The starting design is an antibody Fv that sits against a PqqD family protein from Paracoccus, touching it with loops from both chains. All structures and binding outcomes described here are computed predictions, not measurements.

Target: MILQLGSVDFCRKVQILAYIPSPDCVACDMEEGIAILDLHSNTYFSLDPVGASVWRAIEASPSTLDDLARGIAGEYDVTPEVCRPDIAGLLDDMMQHGLVRTA

Starting design: VH: QVQLQQSGPRLVRPSQTLSLTCAISGDSVSNSKVAWSWIRQSPSRGLEWLGRTYFIGRWVNDYAVSVKSRITVNPDTSRNQFTLQLNSVTPEDTALYYCARQVRNNLVAGGPFDYWGQGTLVTVSS VL: QSALTQPASVSGSPGQSITISCTGTSSDVVNLDYVSWYQQHPDKAPKVLLYEVSKRPSGVSSRFSGSKSGNTASLTISGLQAEDQADYHCSSGNINGEEVFGGGTKLTVL

Predicted structure:
């Protein structure tokens, strides 16, 4: 963690968030997605193909919104600009449910 | 206002294919925030979800295991509708069939069915 | 058997409160944080009353409320009225991505 002393550092932190999986979650591959158990809440999640792709990317290595948007754009033959808002919303949902956290 | 209007035959003979259509107004079948489901209801089985279709950059279909070998749900973007085809029907497929819009997200299956069609009672009989 | 169990029937008098339960079973894994409730009058399609346990869609009376404790979700109807006489269904999604409905509960207003 770095203490920020200027406006440039604040802007960098707000715009550069890398996501990592929560250590309390266990994932299992399914035919068209991923099943996740959150050991903290004992809650199950059933990720669809887009959710699964995002989770796999984050699980493989810390990923930013831009990294994930580019990956999804390549997989679904769309531009990163088109899918970026949807991926941002998905990441917010994953954060709210404790599936991922920022690094 | 979202409205779902069902159409299709009400009598089907055993071993034939049941085909129903659900026309959508007030929304698009390709709206990525929702899925389009078929649900049936009978005295012996209650409400039973059969399957859905939805668009997330490509079309995805999910089907209940109980009917997966016999069911197809197809979107039709040009007519803004979606269809149910259930092959090889038997009298146990006799039920009141509904189409419904399901609010969805990428993380859970349990989103609500917020708009329903009027229902079509389909009888499977010789 | 259904992965969600509801009582077959409940009854109450006008003005009272009643509660309908929806309990997960070992036969299927469901996420009760996403339970929905539907009201169905005779010869009508179901109408959503609650979603995500306790959230009410616009236009649904505040007499309908929901809660969850452990493996049981509950629908409570306060200030019971004659028009509340109907069938009530709960639903949620399972770990395999399927939607599961409870067996339904017939509410009789005495």
């Amino acid at each position: 963690m770095i203490l920020q002393l200027g406006s440039v550092d604040f802007c960098r932190k707000v715009q550069i968030l890398a996501y990592i999986p929560s250590p309390d979650c266990v994932a299992c591959d399914m035919e068209e997605g991923i099943a996740i158990l959150d050991l903290h809440s004992n809650t199950y999640f059933s990720l669809d193909p887009v959710g699964a792709s995002v989770w796999r990317a984050i699980e493989a290595s810390p990923s930013t919104l831009d990294d994930l948007a580019r990956g999804i754009a390549g997989e679904y033959d769309v531009t990163p600009e088109v899918c970026r808002p949807d991926i941002a919303g998905l990441l917010d949902d994953m954060m709210q449910h404790g599936l991922v956290r920022t690094a | 206002q979202v409205q779902l209007q069902q159409s299709g035959p009400r009598l089907v003979r055993p071993s034939q294919t049941l085909s129903l259509t659900c026309a959508i107004s007030g929304d698009s079948v390709s709206n990525s925030k929702v899925a389009w489901s078929w649900i049936r209801q009978s005295p012996s089985r209650g409400l039973e979800w059969l399957g859905r279709t939805y668009f997330i950059g490509r079309w995805v279909n999910d089907y209940a295991v109980s009917v997966k070998s016999r069911i197809t749900v197809n979107p039709d973007t040009s007519r803004n509708q979606f269809t149910l085809q259930l092959n090889s029907v038997t009298p146990e497929d006799t039920a009141l069939y509904y189409c419904a819009r399901q609010v969805r997200n990428n993380l859970v299956a349990g989103g609500p069915f917020d708009y329903w069609g009027q229902g079509t009672l389909v009888t499977v009989s010789s | 058997q259904s992965a969600l169990t509801q009582p077959a029937s409940v009854s109450g008098s006008p003005g009272q409160s009643i509660t309908i339960s929806c309990t997960g079973t070992s036969s299927d894994v469901v996420n009760l944080d996403y339970v929905s409730w539907y009201q169905q009058h005779p010869d009508k399609a179901p109408k959503v009353l609650l979603y995500e346990v306790s959230k009410r869609p616009s236009g649904v009376s505040s007499r309908f409320s929901g809660s969850k404790s452990g493996n049981t979700a509950s629908l409570t109807i306060s200030g019971l009225q004659a028009e509340d006489q109907a069938d009530y269904h709960c639903s949620s999604g399972n770990i395999n991505g399927e939607e599961v409905f409870g067996g339904g509960t017939k509410l009789t207003v005495l």

Binder residues carry H: or L: for the heavy or light chain and are numbered sequentially along each; target residues have no prefix.

At the centre, CDR-H3 sets H:Leu107 among hydrophobic target residues, while H:Arg104 and H:Asn106 engage Asp48. CDR-H2 covers Pro49, Val50 and Tyr76, and the light chain meets Tyr44 and His97. H:Lys33, H:Arg58 and H:Lys68 form salt bridges with Asp86, Glu32 and Glu31, respectively. This design is the first running best.

Does L:G97F, in CDR-L3, undermine what the running best already does well?

Result: No, it keeps pace in predicted binding. Glycine only grazes Ser46, whereas phenylalanine lies against Ser46, Leu47 and Asp48, and the L:Asn94 backbone gains a hydrogen bond to Ser46. The added contact brings no clear benefit, so the change is set aside.

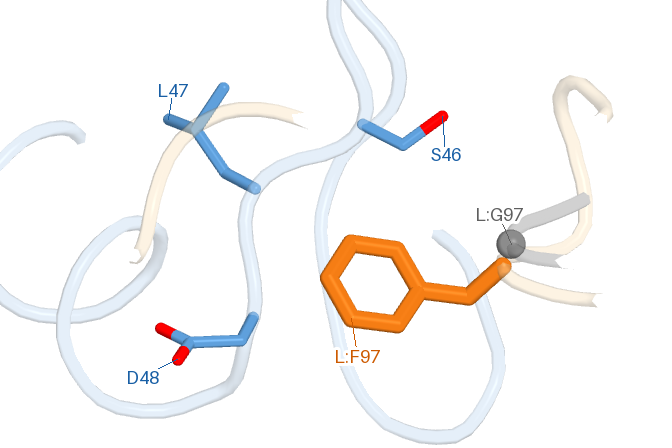
L:G97F beside Ser46, Leu47 and Asp48, with the old side chain gray, the new one orange and target residues blue. In every panel, a dashed line is a polar contact in that particular model; the text goes by what most predictions agree on, which may be fewer bonds.

Does the binder bind the target better with H:I56D, in CDR-H2?

Result: No, it is predicted to bind far worse. Isoleucine rests on Pro49 and Val50; with aspartate, the binder cannot be placed reliably. A likely cause is the negative charge introduced near the target's Asp48.

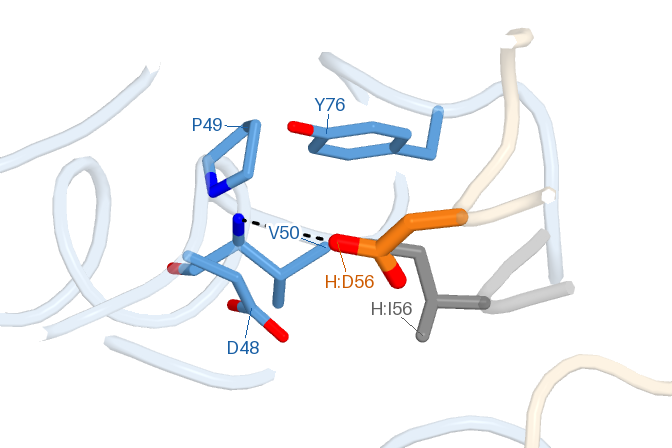
H:I56D with Asp48, Pro49, Val50 and Tyr76.

Does binding survive H:L107V, in CDR-H3, intact?

Result: No, modelled binding weakens. Leucine reaches Leu47, Leu90, Asp93, Met94 and Leu99. Valine keeps the backbone hydrogen bond with Ser46, but of that group it touches only Leu47. It seems too short to fill this largely hydrophobic pocket.

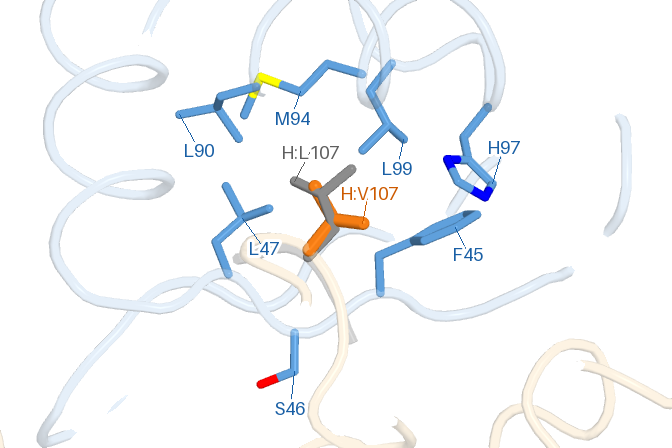
H:L107V among Ser46, Leu47, Leu90, Met94 and Leu99.

Does L:N31F, in CDR-L1, undermine the running best?

Result: Yes, predicted binding is worse. Asparagine hydrogen-bonds to the backbone of Tyr44, while phenylalanine lies along Tyr44, Phe45 and Ser46 without that bond. This strand apparently gains more from a polar partner than from a covering ring.

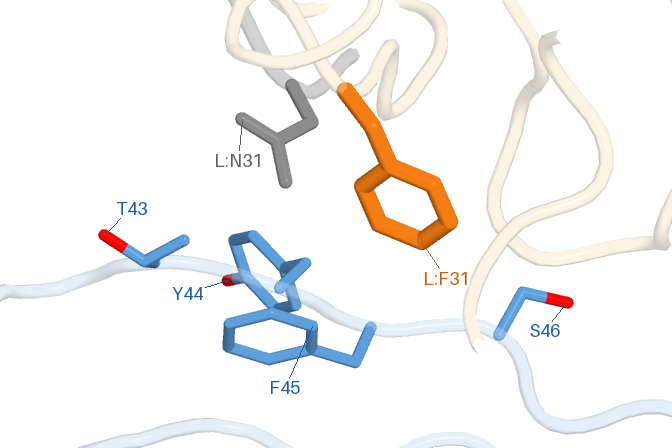
L:N31F alongside Tyr44, Phe45 and Ser46.

Is the target bound better with H:R58Y, in CDR-H2?

Result: No, the prediction is far worse. Arginine pairs with Glu32 and leans on Pro49 and Tyr76, whereas the tyrosine design finds no dependable placement. Tyrosine offers bulk but no positive charge, which points to the lost salt bridge.

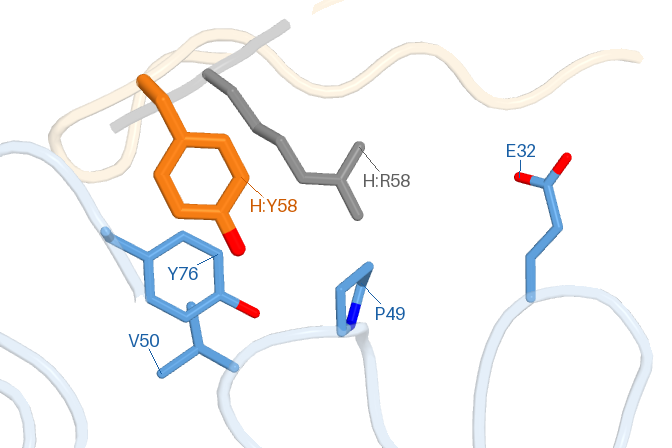
H:R58Y with Glu32, Pro49 and Tyr76.

Does binding come through H:R104N, in CDR-H3, intact?

Result: No, it is expected to weaken sharply, and how the binder sits becomes uncertain. Arginine forms a salt bridge with Asp48, which the shorter, neutral asparagine presumably cannot make up for.

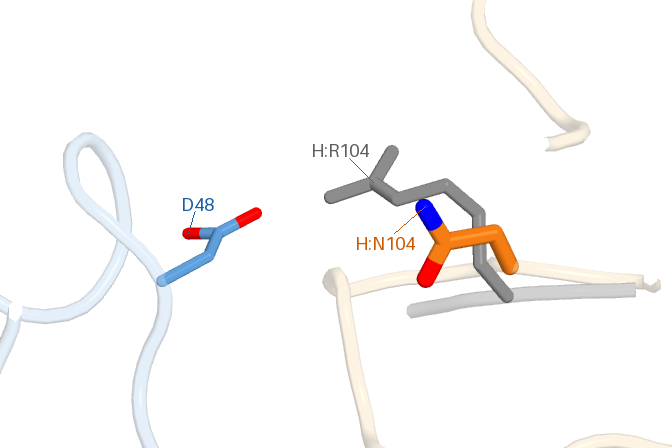
H:R104N near Asp48, with the variant laid onto the earlier design's pose.

Does H:N106G, in the same loop, undermine the hold on the target?

Result: Yes, severely in the prediction, leaving no trustworthy arrangement of the complex. Asparagine hydrogen-bonds to Asp48 through both backbone and side chain, and touches Leu90. Glycine removes the side chain and may also loosen the loop that presents H:Leu107.

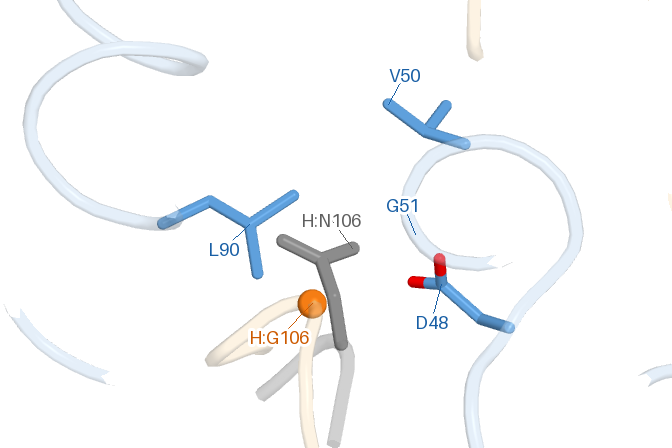
H:N106G with Asp48, Val50, Gly51 and Leu90.

Does the binder bind better with H:I56S?

Result: Yes, it is predicted to bind better. Serine trades isoleucine's contact with Pro49 and Val50 for a hydrogen bond to Asp48. CDR-H3 adjusts too: H:Asn106 leaves Asp48 and bonds to Asp93, and H:Leu107 gains Phe45 and His97. Set against aspartate, serine suggests that a small polar group suits this acidic neighbourhood if it is uncharged. This design becomes the running best.

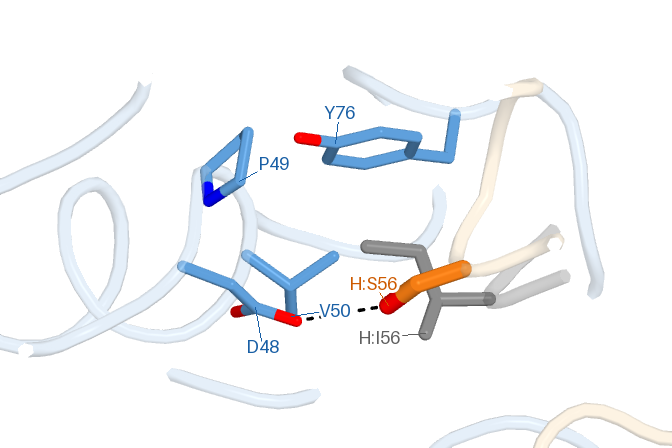
H:I56S with Asp48, Pro49, Val50 and Tyr76.

Does binding survive H:V60F/H:V103P, in CDR-H2 and CDR-H3, intact?

Result: No, computed binding weakens. H:Val60 touches Glu32 and Pro49, while phenylalanine meets Pro49, Val50 and Tyr76. H:Asn106 returns to Asp48, but H:Ser56 loses its hydrogen bond and H:Arg58 loses both Glu32 and Pro49. Neither residue at H:103 makes lasting target contact. The ring may crowd its neighbours or proline may reshape CDR-H3; the pair cannot tell us which.

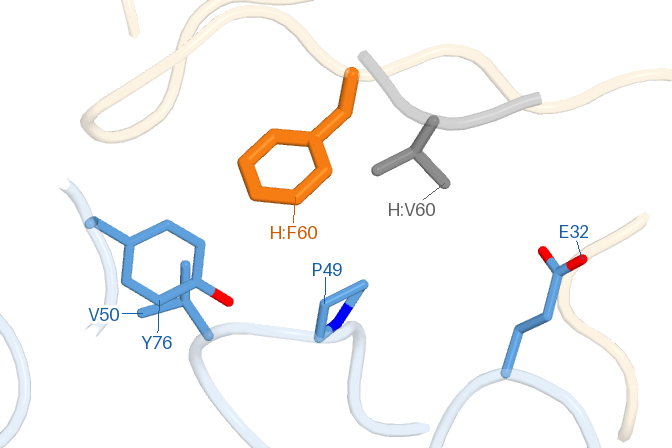
H:V60F with Glu32, Pro49, Val50 and Tyr76.

Does L:Y34L, in CDR-L1, undermine what the running best does well?

Result: Yes, predicted binding falls steeply, with no reliable fit to the target. Tyrosine hydrogen-bonds to His97. Leucine has neither its hydroxyl nor its reach, which probably explains the loss.

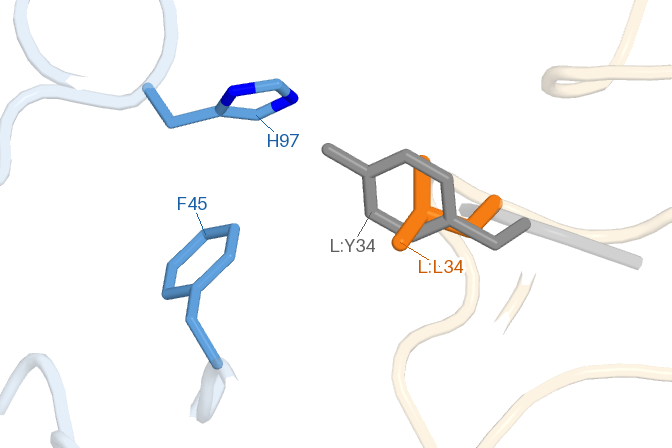
L:Y34L beside Phe45 and His97.

Does the binder hold the target better with H:Y54L, in CDR-H2?

Result: No, it is modelled as far worse. Tyrosine only brushes Asp48 and Pro49, and leucine makes no consistent contact. The contacts do not explain so large a drop, though the ring may support the binder's own loops.

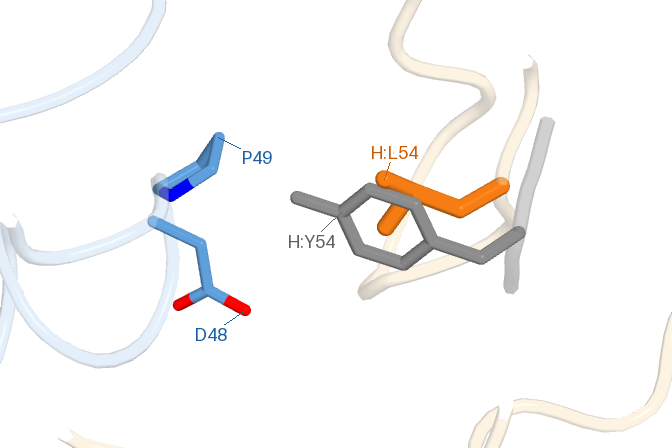
H:Y54L near Asp48 and Pro49.

Does binding stay intact with L:V29G/L:G97F, in CDR-L1 and CDR-L3?

Result: Yes, and it is predicted to improve. L:Val29 rests on Tyr44, which glycine hardly reaches. L:Gly97 has no stable contact in the running best, but phenylalanine settles against Met30, Gly33, Ile34, Ser46 and Leu47, a more hydrophobic patch than it finds in the first design. That burial may help, but H:Ser56 and L:Gly29 both differ from that design, so phenylalanine cannot take sole credit. Both changes join the running best.

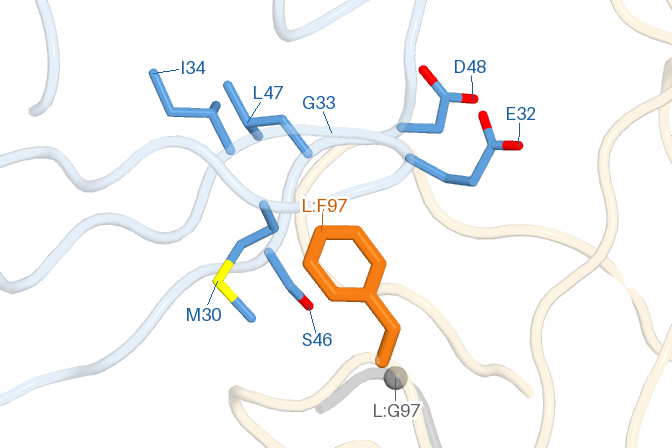
L:G97F among Met30, Gly33, Ile34, Ser46 and Leu47.

Does H:Y54R undermine this running best?

Result: Yes, expected binding is worse. Arginine replaces tyrosine's faint contact with a salt bridge to Asp48, which looks attractive but does not pay off. As with leucine, the cost may lie in losing the ring's structural support.

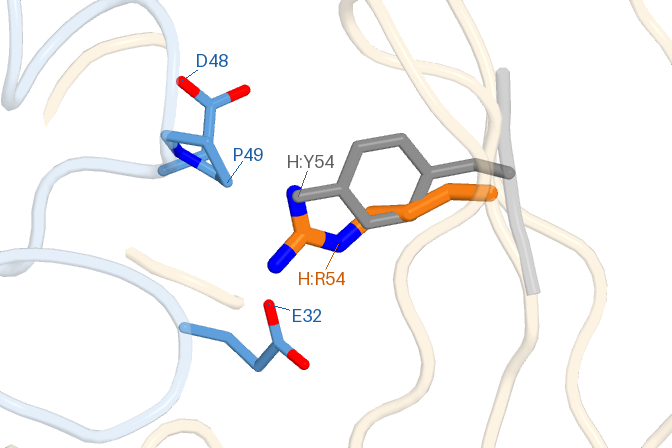
H:Y54R with Glu32, Asp48 and Pro49.

Is binding better with H:G57E/L:N96F, in CDR-H2 and CDR-L3?

Result: No, it is predicted to be about the same. H:Gly57 skims Tyr76, whereas glutamate lies against Val50 and Tyr76 but brings its charge close to Asp86. Phenylalanine firms up the slight contact of L:Asn96 with Met30. Elsewhere, H:Arg58 gains Tyr76 and H:Val60 loses Glu32. Repulsion may cancel the added packing, and neither change is kept.

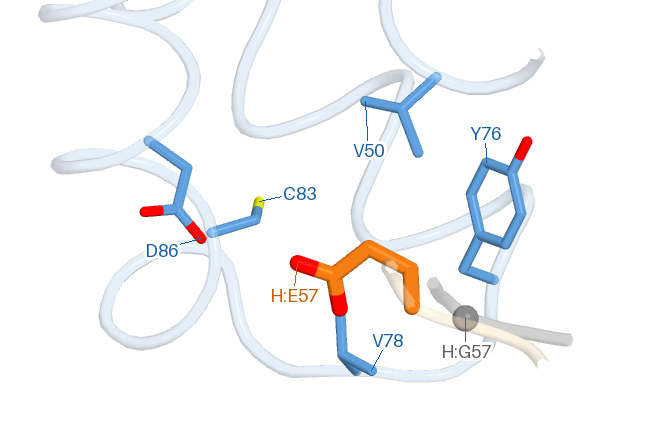
H:G57E with Val50, Tyr76 and Asp86.

Does binding survive H:G57L intact?

Result: Yes, and modelled binding improves. Leucine covers Val50 and Tyr76 where glycine scarcely touches the target. H:Arg58 again gains Tyr76, while H:Leu107 lets go of Leu99. Leucine plausibly supplies glutamate's packing without a negative charge near Asp86. This design becomes the running best.

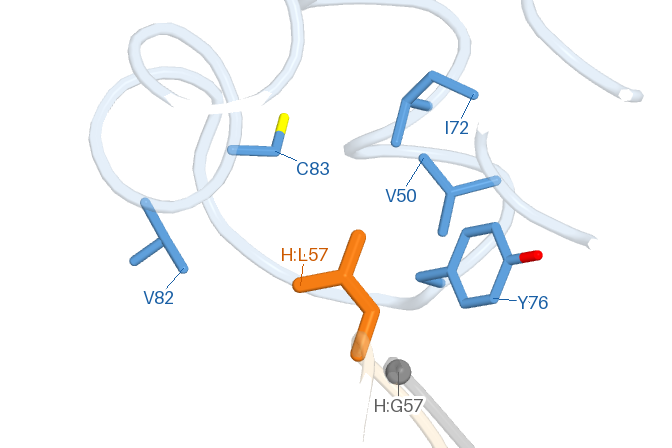
H:G57L among Val50, Ile72, Tyr76, Val82 and Cys83.

Does H:R58K/L:I95L, in CDR-H2 and CDR-L3, undermine the running best?

Result: No, it keeps pace in the prediction. Lysine preserves arginine's salt bridge with Glu32 and its contacts with Pro49 and Tyr76, and leucine sits on Ala35 and Tyr44 as isoleucine does. Similar chemistry appears to do the same job, and the running best stays as it is.

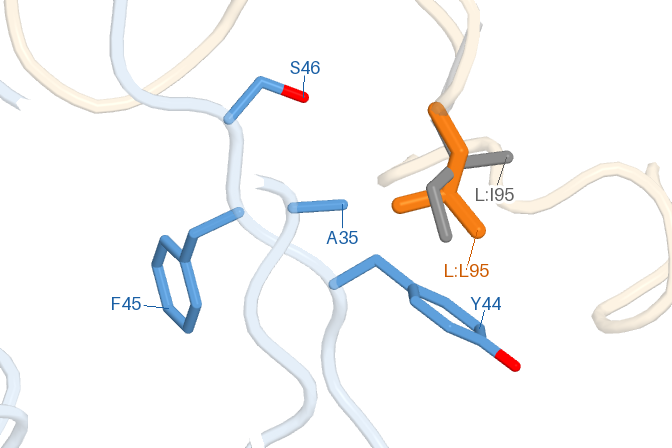
L:I95L with Ala35, Tyr44, Phe45 and Ser46.

The best design overall carries H:I56S/H:G57L/L:V29G/L:G97F. It ranks far above the start in predicted binding, and its interface is modelled with confidence.

Final design: VH: QVQLQQSGPRLVRPSQTLSLTCAISGDSVSNSKVAWSWIRQSPSRGLEWLGRTYFSLRWVNDYAVSVKSRITVNPDTSRNQFTLQLNSVTPEDTALYYCARQVRNNLVAGGPFDYWGQGTLVTVSS VL: QSALTQPASVSGSPGQSITISCTGTSSDGVNLDYVSWYQQHPDKAPKVLLYEVSKRPSGVSSRFSGSKSGNTASLTISGLQAEDQADYHCSSGNINFEEVFGGGTKLTVL

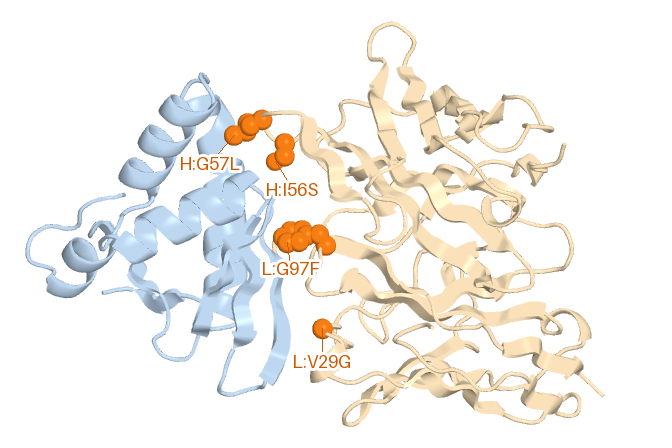
The whole final complex, with the target pale blue, the binder pale orange and side chains that differ from the start as orange spheres.

The predictions favor a binder that answers this target's acidic loops with positive charge: H:Arg104 at Asp48, and arginine or lysine at H:58 for Glu32. H:Lys68 also pairs with Glu31, though no design tests it. At the centre, they favor leucine's reach at H:107, with its backbone bonded to Ser46, and asparagine at H:106, which ends up against Leu90 and Asp93. The light chain does best with hydrogen-bonding side chains, L:Asn31 for the Tyr44 backbone and L:Tyr34 for His97.

Around that core, the preference is for a small neutral polar residue at H:56, leucine at H:57 over Val50 and Tyr76, and a branched hydrophobic residue at L:95 on Ala35 and Tyr44. L:Phe97 near Met30 and Ile34 is favored in company with L:Gly29.

The predictions argue against placing negative charge near Asp48, shortening the CDR-H3 contact residues, trading the light chain's hydrogen bonds for hydrophobic bulk, or combining H:Phe60 with H:Pro103. They also favor keeping H:Tyr54, however little of the target it touches.